Nanobody mutations against a P-II family nitrogen regulator

Target, the P-II family nitrogen regulator from Caldisericota: MAYLLVVVLNKTEKINRILERFIEVDVRGATIIDSIGMGRTLEPEVSTFSTLLEIFNVGSGRYPENKTIFTVIKEEKTLREAQRVVKEELNDFKEPGTGIMFVVPVIDFVGLAPSLEEEKKAIEEKRKIEKII

Starting nanobody, numbered sequentially along the chain: EVQLVESGGGVVQPGGSLRLSCAASGFPLRLARNYWYRQAAGIERELIAAIKAGGTTDYVDSVKGRFTISRDNSENTMYLQMNSLRAEDTGLYYCATELFENPYQRILYWGQGTLVTVSS

In silico complex, binder last:
């Protein structure tokens, strides 16, 4: 079992710092997507239905309002450190409109890079086979 | 473009020491896991040492206590100090940096390798 950590945030200037700190605590990869909050699509400055359709039709391109980071993490220790990093960079989410962070259990996964322990074990197993032959 | 250049290989007697260097450009080593691998003749490349972005190191059993991986972030260079060398340590030594072309599938970028020969 693994964990999916999801962070939705409005402060794009914080993204690079969060990703650097993720790397430091051994988060090995993440997906960052552009996202738009519901309130942004309903702002009074949007004056016609055709304008709204333009936003939705091109919606991921010109005006992303926030970013969504998600990453699959195998180890609970790494998850807790990643959560700590995000809370520290976003001032414990105290300011209104900062965003949301949540964790979802991942029942099964494919395609994650091997851990150092897995690579070391594979080397040891290969050496045992070579010695037996 | 990510480039890695190893240096410091050579011929040494058993029990001797060598220090390998890996100069990197195009990506800061501090933002990745970095590795040393080695390849003896007729064998696949094998991981021997790793240094994480946060500075934590790890080694395979065959080199633990003899080899030390380190990194100088200001020079964007990593090193492998090899002590108490044995004939079985002979091979091509590669540095590598871990990058992801998609969020979960890593790609290793490699140098060209530097030859270490341990013989009497």
């Amino acid at each position: 079992m693994a964990y999916l950590l999801v962070v939705v945030l409005n402060k794009t200037e914080k993204i690079n710092r969060i990703l650097e700190r993720f790397i430091e605590v051994d988060v090995r990869g993440a997906t960052i997507i552009d996202s738009i909050g519901m309130g942004r699509t309903l702002e009074p400055e949007v004056s016609t239905f055709s304008t709204l359709l333009e936003i939705f039709n091109v919606g991921s391109g010109r005006y992303p309002e926030n970013k969504t980071i998600f990453t699959v993490i195998k180890e609970e220790k790494t998850l807790r450190e990643a959560q700590r990093v995000v809370k520290e960079e976003l001032n414990d989410f105290k300011e209104p409109g900062t965003g949301i962070m949540f964790v979802v259990p991942v029942i099964d996964f494919v395609g994650l890079a091997p851990s150092l322990e897995e690579e070391k074990k594979a080397i040891e197993e290969k050496r045992k086979i070579e010695k037996i032959i | 473009e990510v480039q890695l250049v190893e240096s410091g290989g050579g011929v040494v007697q058993p029990g001797g020491s060598l220090r390998l260097s890996c100069a990197a450009s195009g990506f800061p080593l501090r933002l990745a896991r970095n590795y040393w691998y080695r390849q003896a003749a007729g064998i696949e490349r094998e991981l021997i040492a790793a240094i994480k972005a946060g500075g934590t190191t790890d080694y395979v059993d065959s080199v633990k206590g003899r080899f030390t991986i380190s990194r100088d972030n200001s020079e964007n260079t990593m090193y492998l100090q090899m002590n108490s060398l044995r004939a079985e340590d002979t091979g091509l030594y590669y540095c590598a940096t871990e990058l992801f072309e998609n969020p979960y599938q890593r790609i290793l970028y490699w140098g060209q390798g530097t030859l270490v020969t341990v013989s009497s």

All structures and binding effects described here were computed rather than measured.

1. Pro103→Gly and Arg106→Val, both in the binder's CDR3, left predicted affinity about level. Arg106 had formed a salt bridge with target Glu119 while lying near the like-charged target Arg28; valine instead rested against target Ala113. Position 103 still only grazed the surface, and binder Phe100 and Tyr104 gained packing against target Gly29. New packing and reduced repulsion may have offset the lost bridge. The starting nanobody remained the parent sequence.

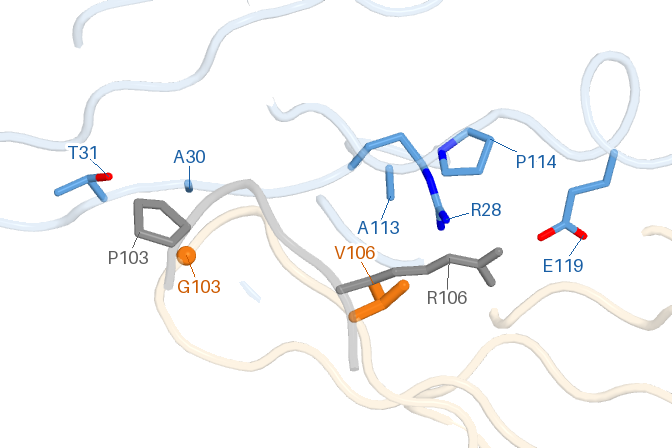
Pro103→Gly and Arg106→Val near target Arg28, Ala113 and Glu119, with old side chains gray, new ones orange and target residues blue. These views use one predicted model apiece and draw its polar contacts as dashes; the discussion ignores those that don't recur across predictions.

2. Tyr59→Trp in CDR2 and Tyr104→Pro in CDR3 made no appreciable difference to predicted binding. Either aromatic residue at 59 merely brushed target Lys120. Tyr104 had skimmed target Thr31 and Gly111 to Ala113, whereas proline settled against target Gly29 and Ala30, without evident net benefit. Neither mutation was kept.

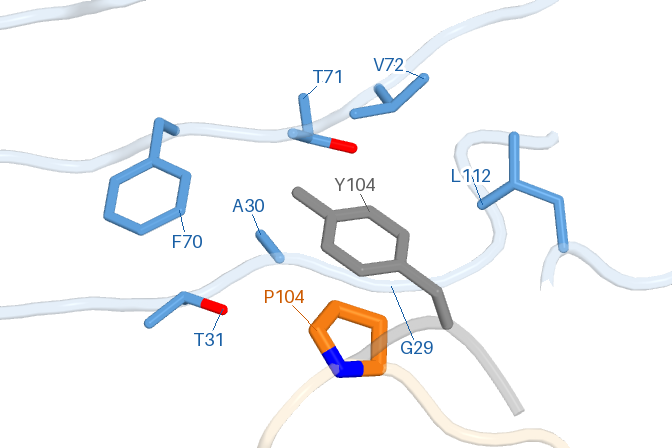
Tyr104→Pro beside target Gly29, Ala30, Thr31 and Leu112.

3. Arg33→Gln in CDR1, paired with Tyr59→Trp, gave a predicted loss. Arg33 had formed a salt bridge with target Asp26 and lain against target Leu116 and, despite their shared charge, Arg28. The variant could not be placed reliably and was dropped. Since Trp59 had been tolerated in design 2, the loss of arginine was the likelier cause.

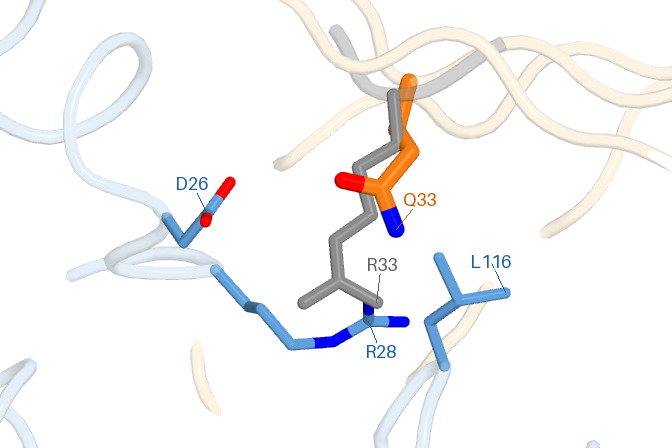
Arg33→Gln with target Asp26, Arg28 and Leu116.

4. With Arg30→Ser and Arg33→Gly in CDR1, predicted affinity fell sharply. Arg30 had made no consistent contact, but glycine at 33 removed the side chain that reached target Asp26 and Leu116, and may also have loosened the loop. No dependable complex emerged to test that reading, and the parent sequence stood.

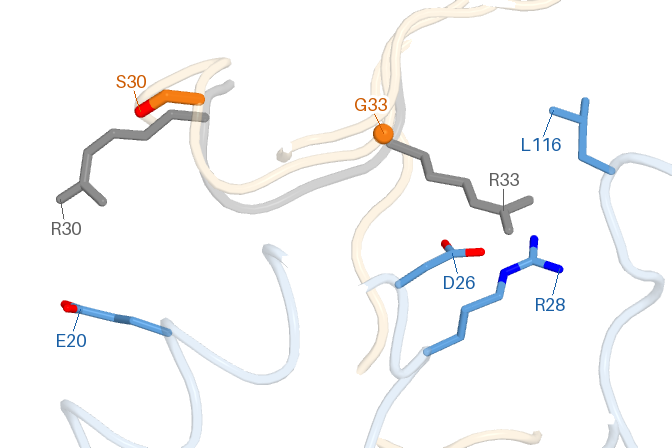
Arg30→Ser and Arg33→Gly near target Glu20, Asp26, Arg28 and Leu116.

5. Arg33→Met alone was expected to hurt binding and was not kept. Methionine offers a long, flexible side chain but no charge to pair with target Asp26. Its placement was uncertain, though the result suggested that nonpolar length could not replace arginine in this parent sequence.

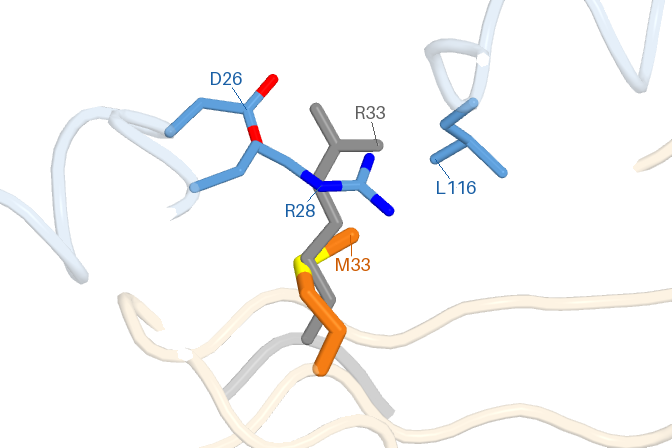
Arg33→Met beside target Asp26, Arg28 and Leu116.

6. Ala53→Tyr in CDR2 and Phe100→Gly in CDR3 produced a large predicted loss. Ala53 had sat against target Ile23, and Phe100 against target Arg28 and Ala113. Tyrosine may have crowded the first site while glycine emptied the second, but the binding mode was unresolved and the two effects could not be separated. Both were discarded.

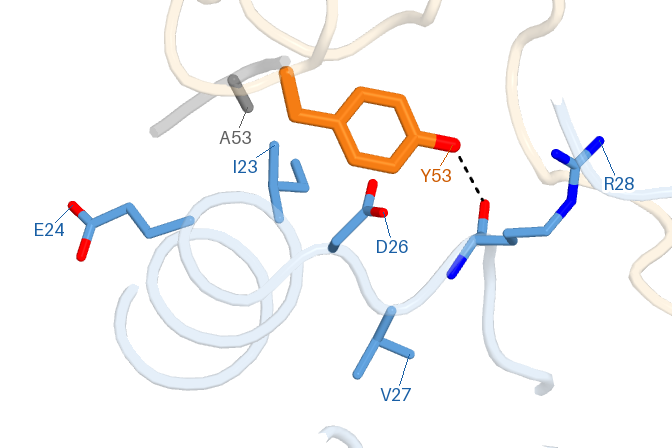
Ala53→Tyr near target Ile23, Glu24 and Asp26.

7. Arg33→Ile with Tyr104→Ile lowered predicted affinity greatly, and neither was retained. The branched, nonpolar isoleucine could not reproduce the salt bridge to target Asp26. Tyr104 had only light contacts around target Leu112 and had already been replaced without net cost, so suspicion fell mainly on position 33, although no trustworthy geometry was obtained.

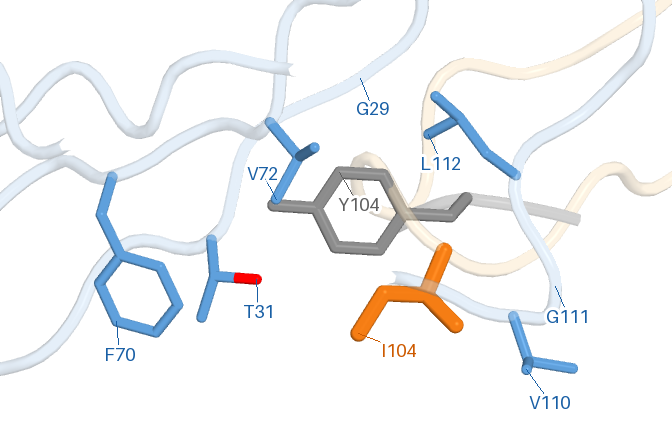
Tyr104→Ile among target Thr31, Val72, Gly111 and Leu112.

8. Phe100→Tyr and Tyr104→Phe brought a predicted gain. Where Phe100 had contacted target Arg28 and Ala113, Tyr100 lay against target Ile23, Asp26, Val27 and Arg28 and hydrogen-bonded to Asp26. Phe104 stayed peripheral. In the binder framework, Tyr37 gained a hydrogen bond to target Glu119, Leu47 packed against that same residue, and Glu46 met target Ile123. Adding a hydroxyl while keeping the ring plausibly suited this partly polar patch, though neither mutation was tested alone. This design became the parent sequence.

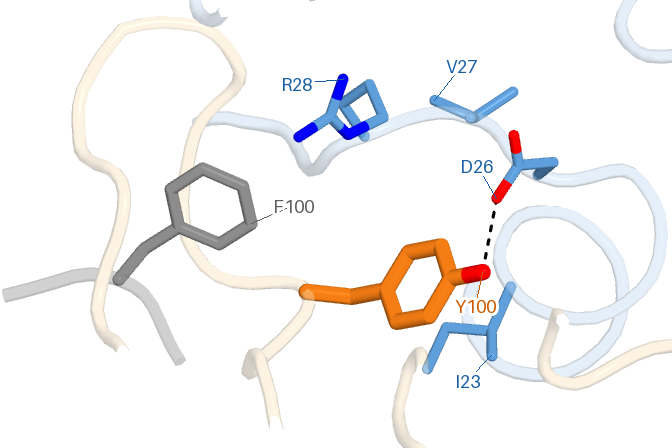
Phe100→Tyr with target Ile23, Asp26, Val27 and Arg28, the old binder superimposed on the new pose.

9. Arg33→Asp caused a steep fall in predicted affinity and was rejected. A negative charge might have complemented target Arg28, but it replaced the salt-bridge partner of target Asp26 with a shorter, like-charged group. Repulsion was a reasonable inference, although the variant had no well-defined position on the target.

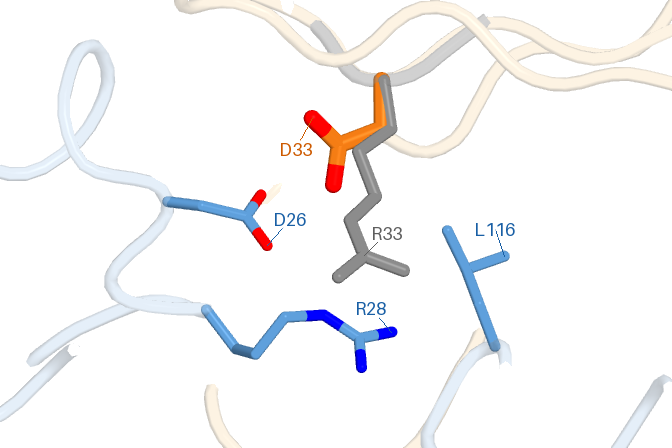
Arg33→Asp near target Asp26, Arg28 and Leu116, the variant superimposed on the earlier design's pose.

10. Pro103→Tyr and Arg106→Leu were expected to hurt binding badly. In the parent sequence, Pro103 now nestled against target Gly29, Val72 and Leu112, with a backbone-to-backbone hydrogen bond to target Ala113. Tyrosine may have been too bulky there, and leucine gave up the bridge to target Glu119. The modelled complex was too uncertain to distinguish these explanations, and neither mutation went forward.

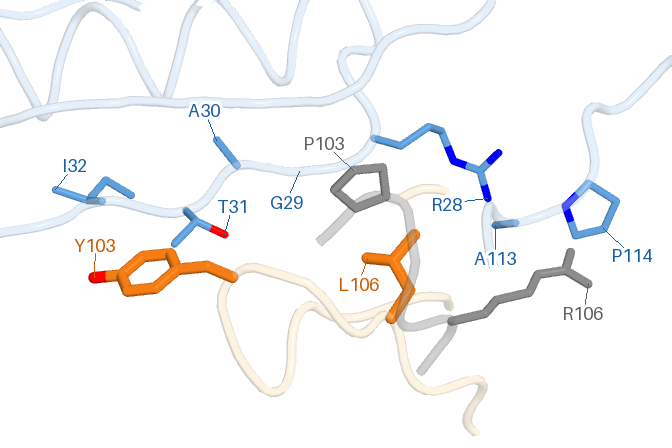
Pro103→Tyr and Arg106→Leu near target Arg28, Gly29 and Ala113, the variant overlaid on the earlier design's pose.

11. Arg33→Gln returned alongside Asn102→Tyr in CDR3, for a large predicted loss. The pair removed both the charge facing target Asp26 and the small amide residue that had hydrogen-bonded to target Thr31. Either could have mattered, and no credible arrangement showed what replaced those contacts. The parent sequence was unchanged.

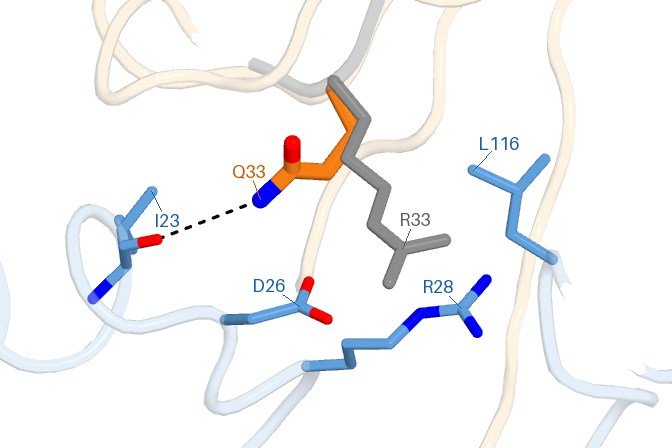
Arg33→Gln with target Ile23, Asp26, Arg28 and Leu116.

12. Leu108→Val in CDR3 raised predicted affinity. Leucine had lacked a stable contact; with valine the binder shifted, and its Val108, Tyr35 and Tyr37 all closed against target Leu116. Binder Arg33 gained a salt bridge to target Glu117 but stopped packing against target Arg28. Binder Tyr37 lost its hydrogen bond to target Glu119, while binder Arg38 was no longer near the like-charged target Arg127. The shorter side chain may have allowed a snugger hydrophobic cluster. Val108 joined the parent sequence.

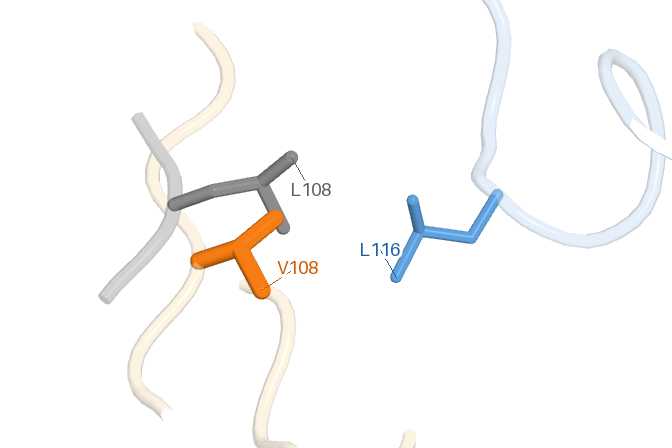
Leu108→Val beside target Leu116.

13. After Arg33→Thr and Tyr100→Leu, predicted affinity dropped markedly. In the shifted parent sequence, Arg33 had bridged target Asp26 and Glu117 and hydrogen-bonded to target Ser115. Tyr100 had rested on target Arg28 and Ala113, hydrogen-bonding to the target backbone at Ala113, Pro114 and Ser115. Threonine lacks the reach and charge, and leucine the ring and hydroxyl, so both networks probably suffered. The design had no reliable bound structure and was set aside.

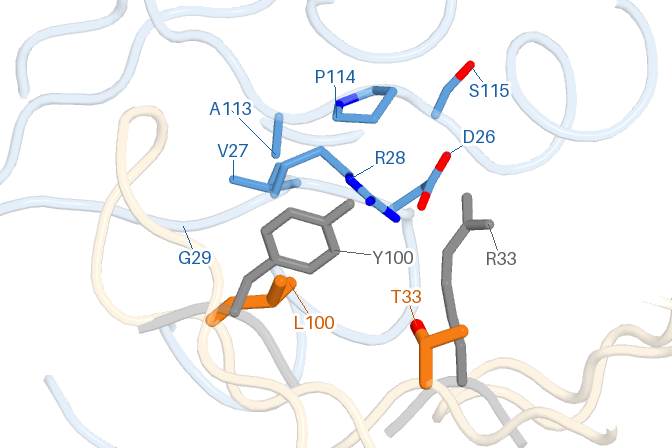
Arg33→Thr and Tyr100→Leu near target Asp26, Arg28, Ala113, Pro114 and Ser115.

14. Tyr100→Asn and Arg106→Thr led to a heavy predicted loss and were not adopted. Asparagine is polar but was probably too short to span the tyrosine's site. Arg106 had reached the backbone of target Pro114, lain against target Leu116 and paired with target Glu119, a combination threonine was unlikely to match. The new contacts could not be assigned with confidence.

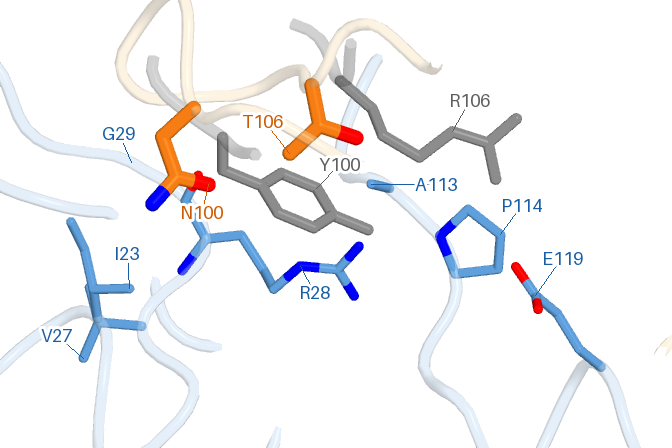
Tyr100→Asn and Arg106→Thr with target Arg28, Ala113, Pro114 and Glu119.

15. Tyr100→Gly and Phe104→Ser were expected to hurt substantially. Gly100 only skimmed target Arg28 and Gly29, lacking the tyrosine's packing and hydrogen bonds, while Ser104 remained as marginal as phenylalanine. The binder moved, breaking the salt bridges from its Arg30 to target Glu20 and from its Arg33 to target Glu117, and its Tyr37 left target Leu116. The contacts pointed to position 100 without isolating it. The parent sequence was retained.

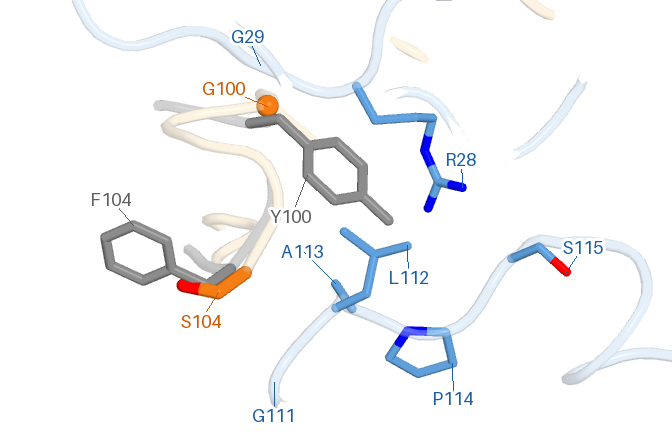
Tyr100→Gly and Phe104→Ser near target Arg28, Gly29 and Gly111 through Ser115.

16. With Arg33→Asn and Pro103→Gln, predicted affinity rose. Asn33 gave up both salt bridges and scarcely reached target Asp26. Gln103 kept proline's contact with target Gly29 and its backbone bond to target Ala113, added packing against target Thr71, Val72 and Leu112, and hydrogen-bonded to Thr71 and the Val72 backbone. Binder Lys52 picked up a salt bridge to target Glu117, although hydrogen bonds from binder Tyr100, Glu101 and Asn102 to target Ala113, Ala30 and Thr31, respectively, disappeared. Glutamine's reach and the lysine bridge may have compensated for the missing arginine; asparagine itself was not shown to help. Both mutations entered the parent sequence.

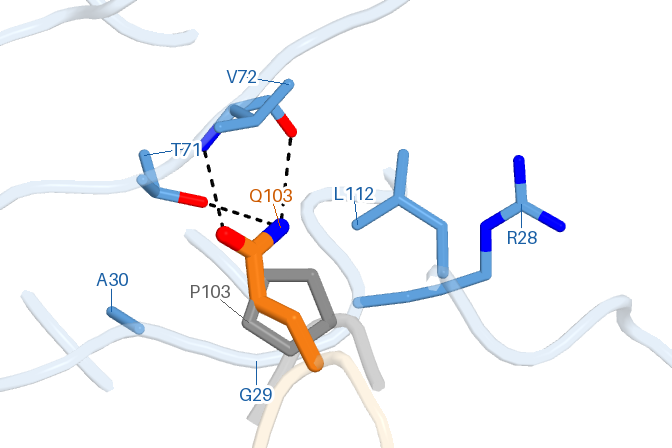
Pro103→Gln among target Gly29, Thr71, Val72 and Leu112.

17. Tyr35→Phe in CDR1 and Glu98→Gly in CDR3 resulted in a large predicted loss. Phe35 still met target Leu116 but no longer target Glu117. Glu98 had lain against target Ser115 and Leu116 and hydrogen-bonded to the latter's backbone, whereas glycine made no lasting contact. Binder Tyr100 and Arg106 also lost their bonds to the target backbone at Ser115 and Pro114, respectively, suggesting that the polar contacts along this loop supported one another. Neither mutation was kept.

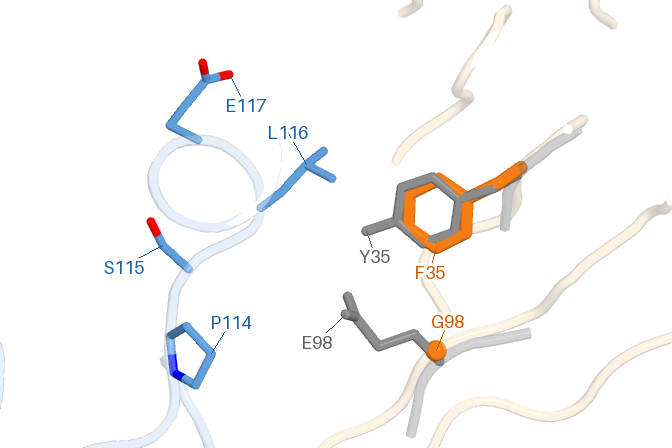
Tyr35→Phe and Glu98→Gly beside target Pro114, Ser115, Leu116 and Glu117.

Design 16 was the best overall, with a confidently modelled interface and a large predicted gain over the start. It carried Arg33→Asn, Phe100→Tyr, Pro103→Gln, Tyr104→Phe and Leu108→Val.

Final sequence: EVQLVESGGGVVQPGGSLRLSCAASGFPLRLANNYWYRQAAGIERELIAAIKAGGTTDYVDSVKGRFTISRDNSENTMYLQMNSLRAEDTGLYYCATELYENQFQRIVYWGQGTLVTVSS

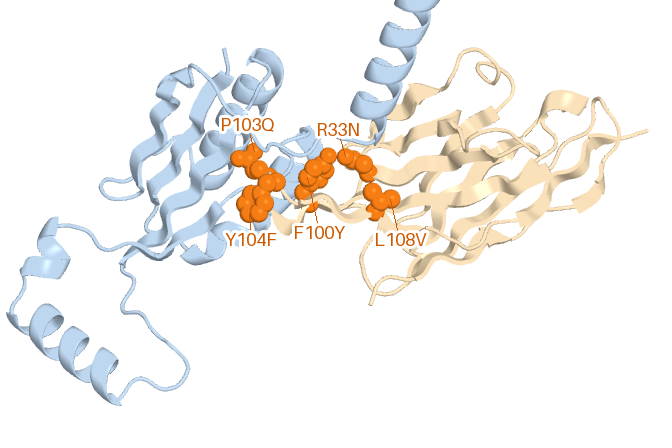
The whole final complex, with the target pale blue, the binder pale orange and side chains that differ from the start as orange spheres.

The predictions favored a binder that gripped the target from Ala113 to Lys120 with both nonpolar and polar groups. Binder Tyr35, Tyr37 and a compact Val108 surrounded target Leu116, while Glu98, a hydroxyl-bearing ring at 100 and Arg106 hydrogen-bonded to the neighboring target backbone. At binder position 103, a slender, polar glutamine reached the target strand at Thr71 and Val72. Positive charges met the target's acids: binder Arg30 paired with Glu20, Lys52 with Asp26 and Glu117, and Arg106 with Glu119. A small binder Ala53 fitted against target Ile23, and binder positions 59 and 104 appeared more permissive.

The predictions disfavored designs that removed the ring at 100, stripped polar groups from 35 and 98 together, or put tyrosine at 53, 102 or 103, though all of that evidence came from paired mutations. At 33, methionine and especially aspartate were disfavored on their own. Giving up that arginine was favorable only as asparagine alongside Gln103, in a model where binder Lys52 served both nearby target acids.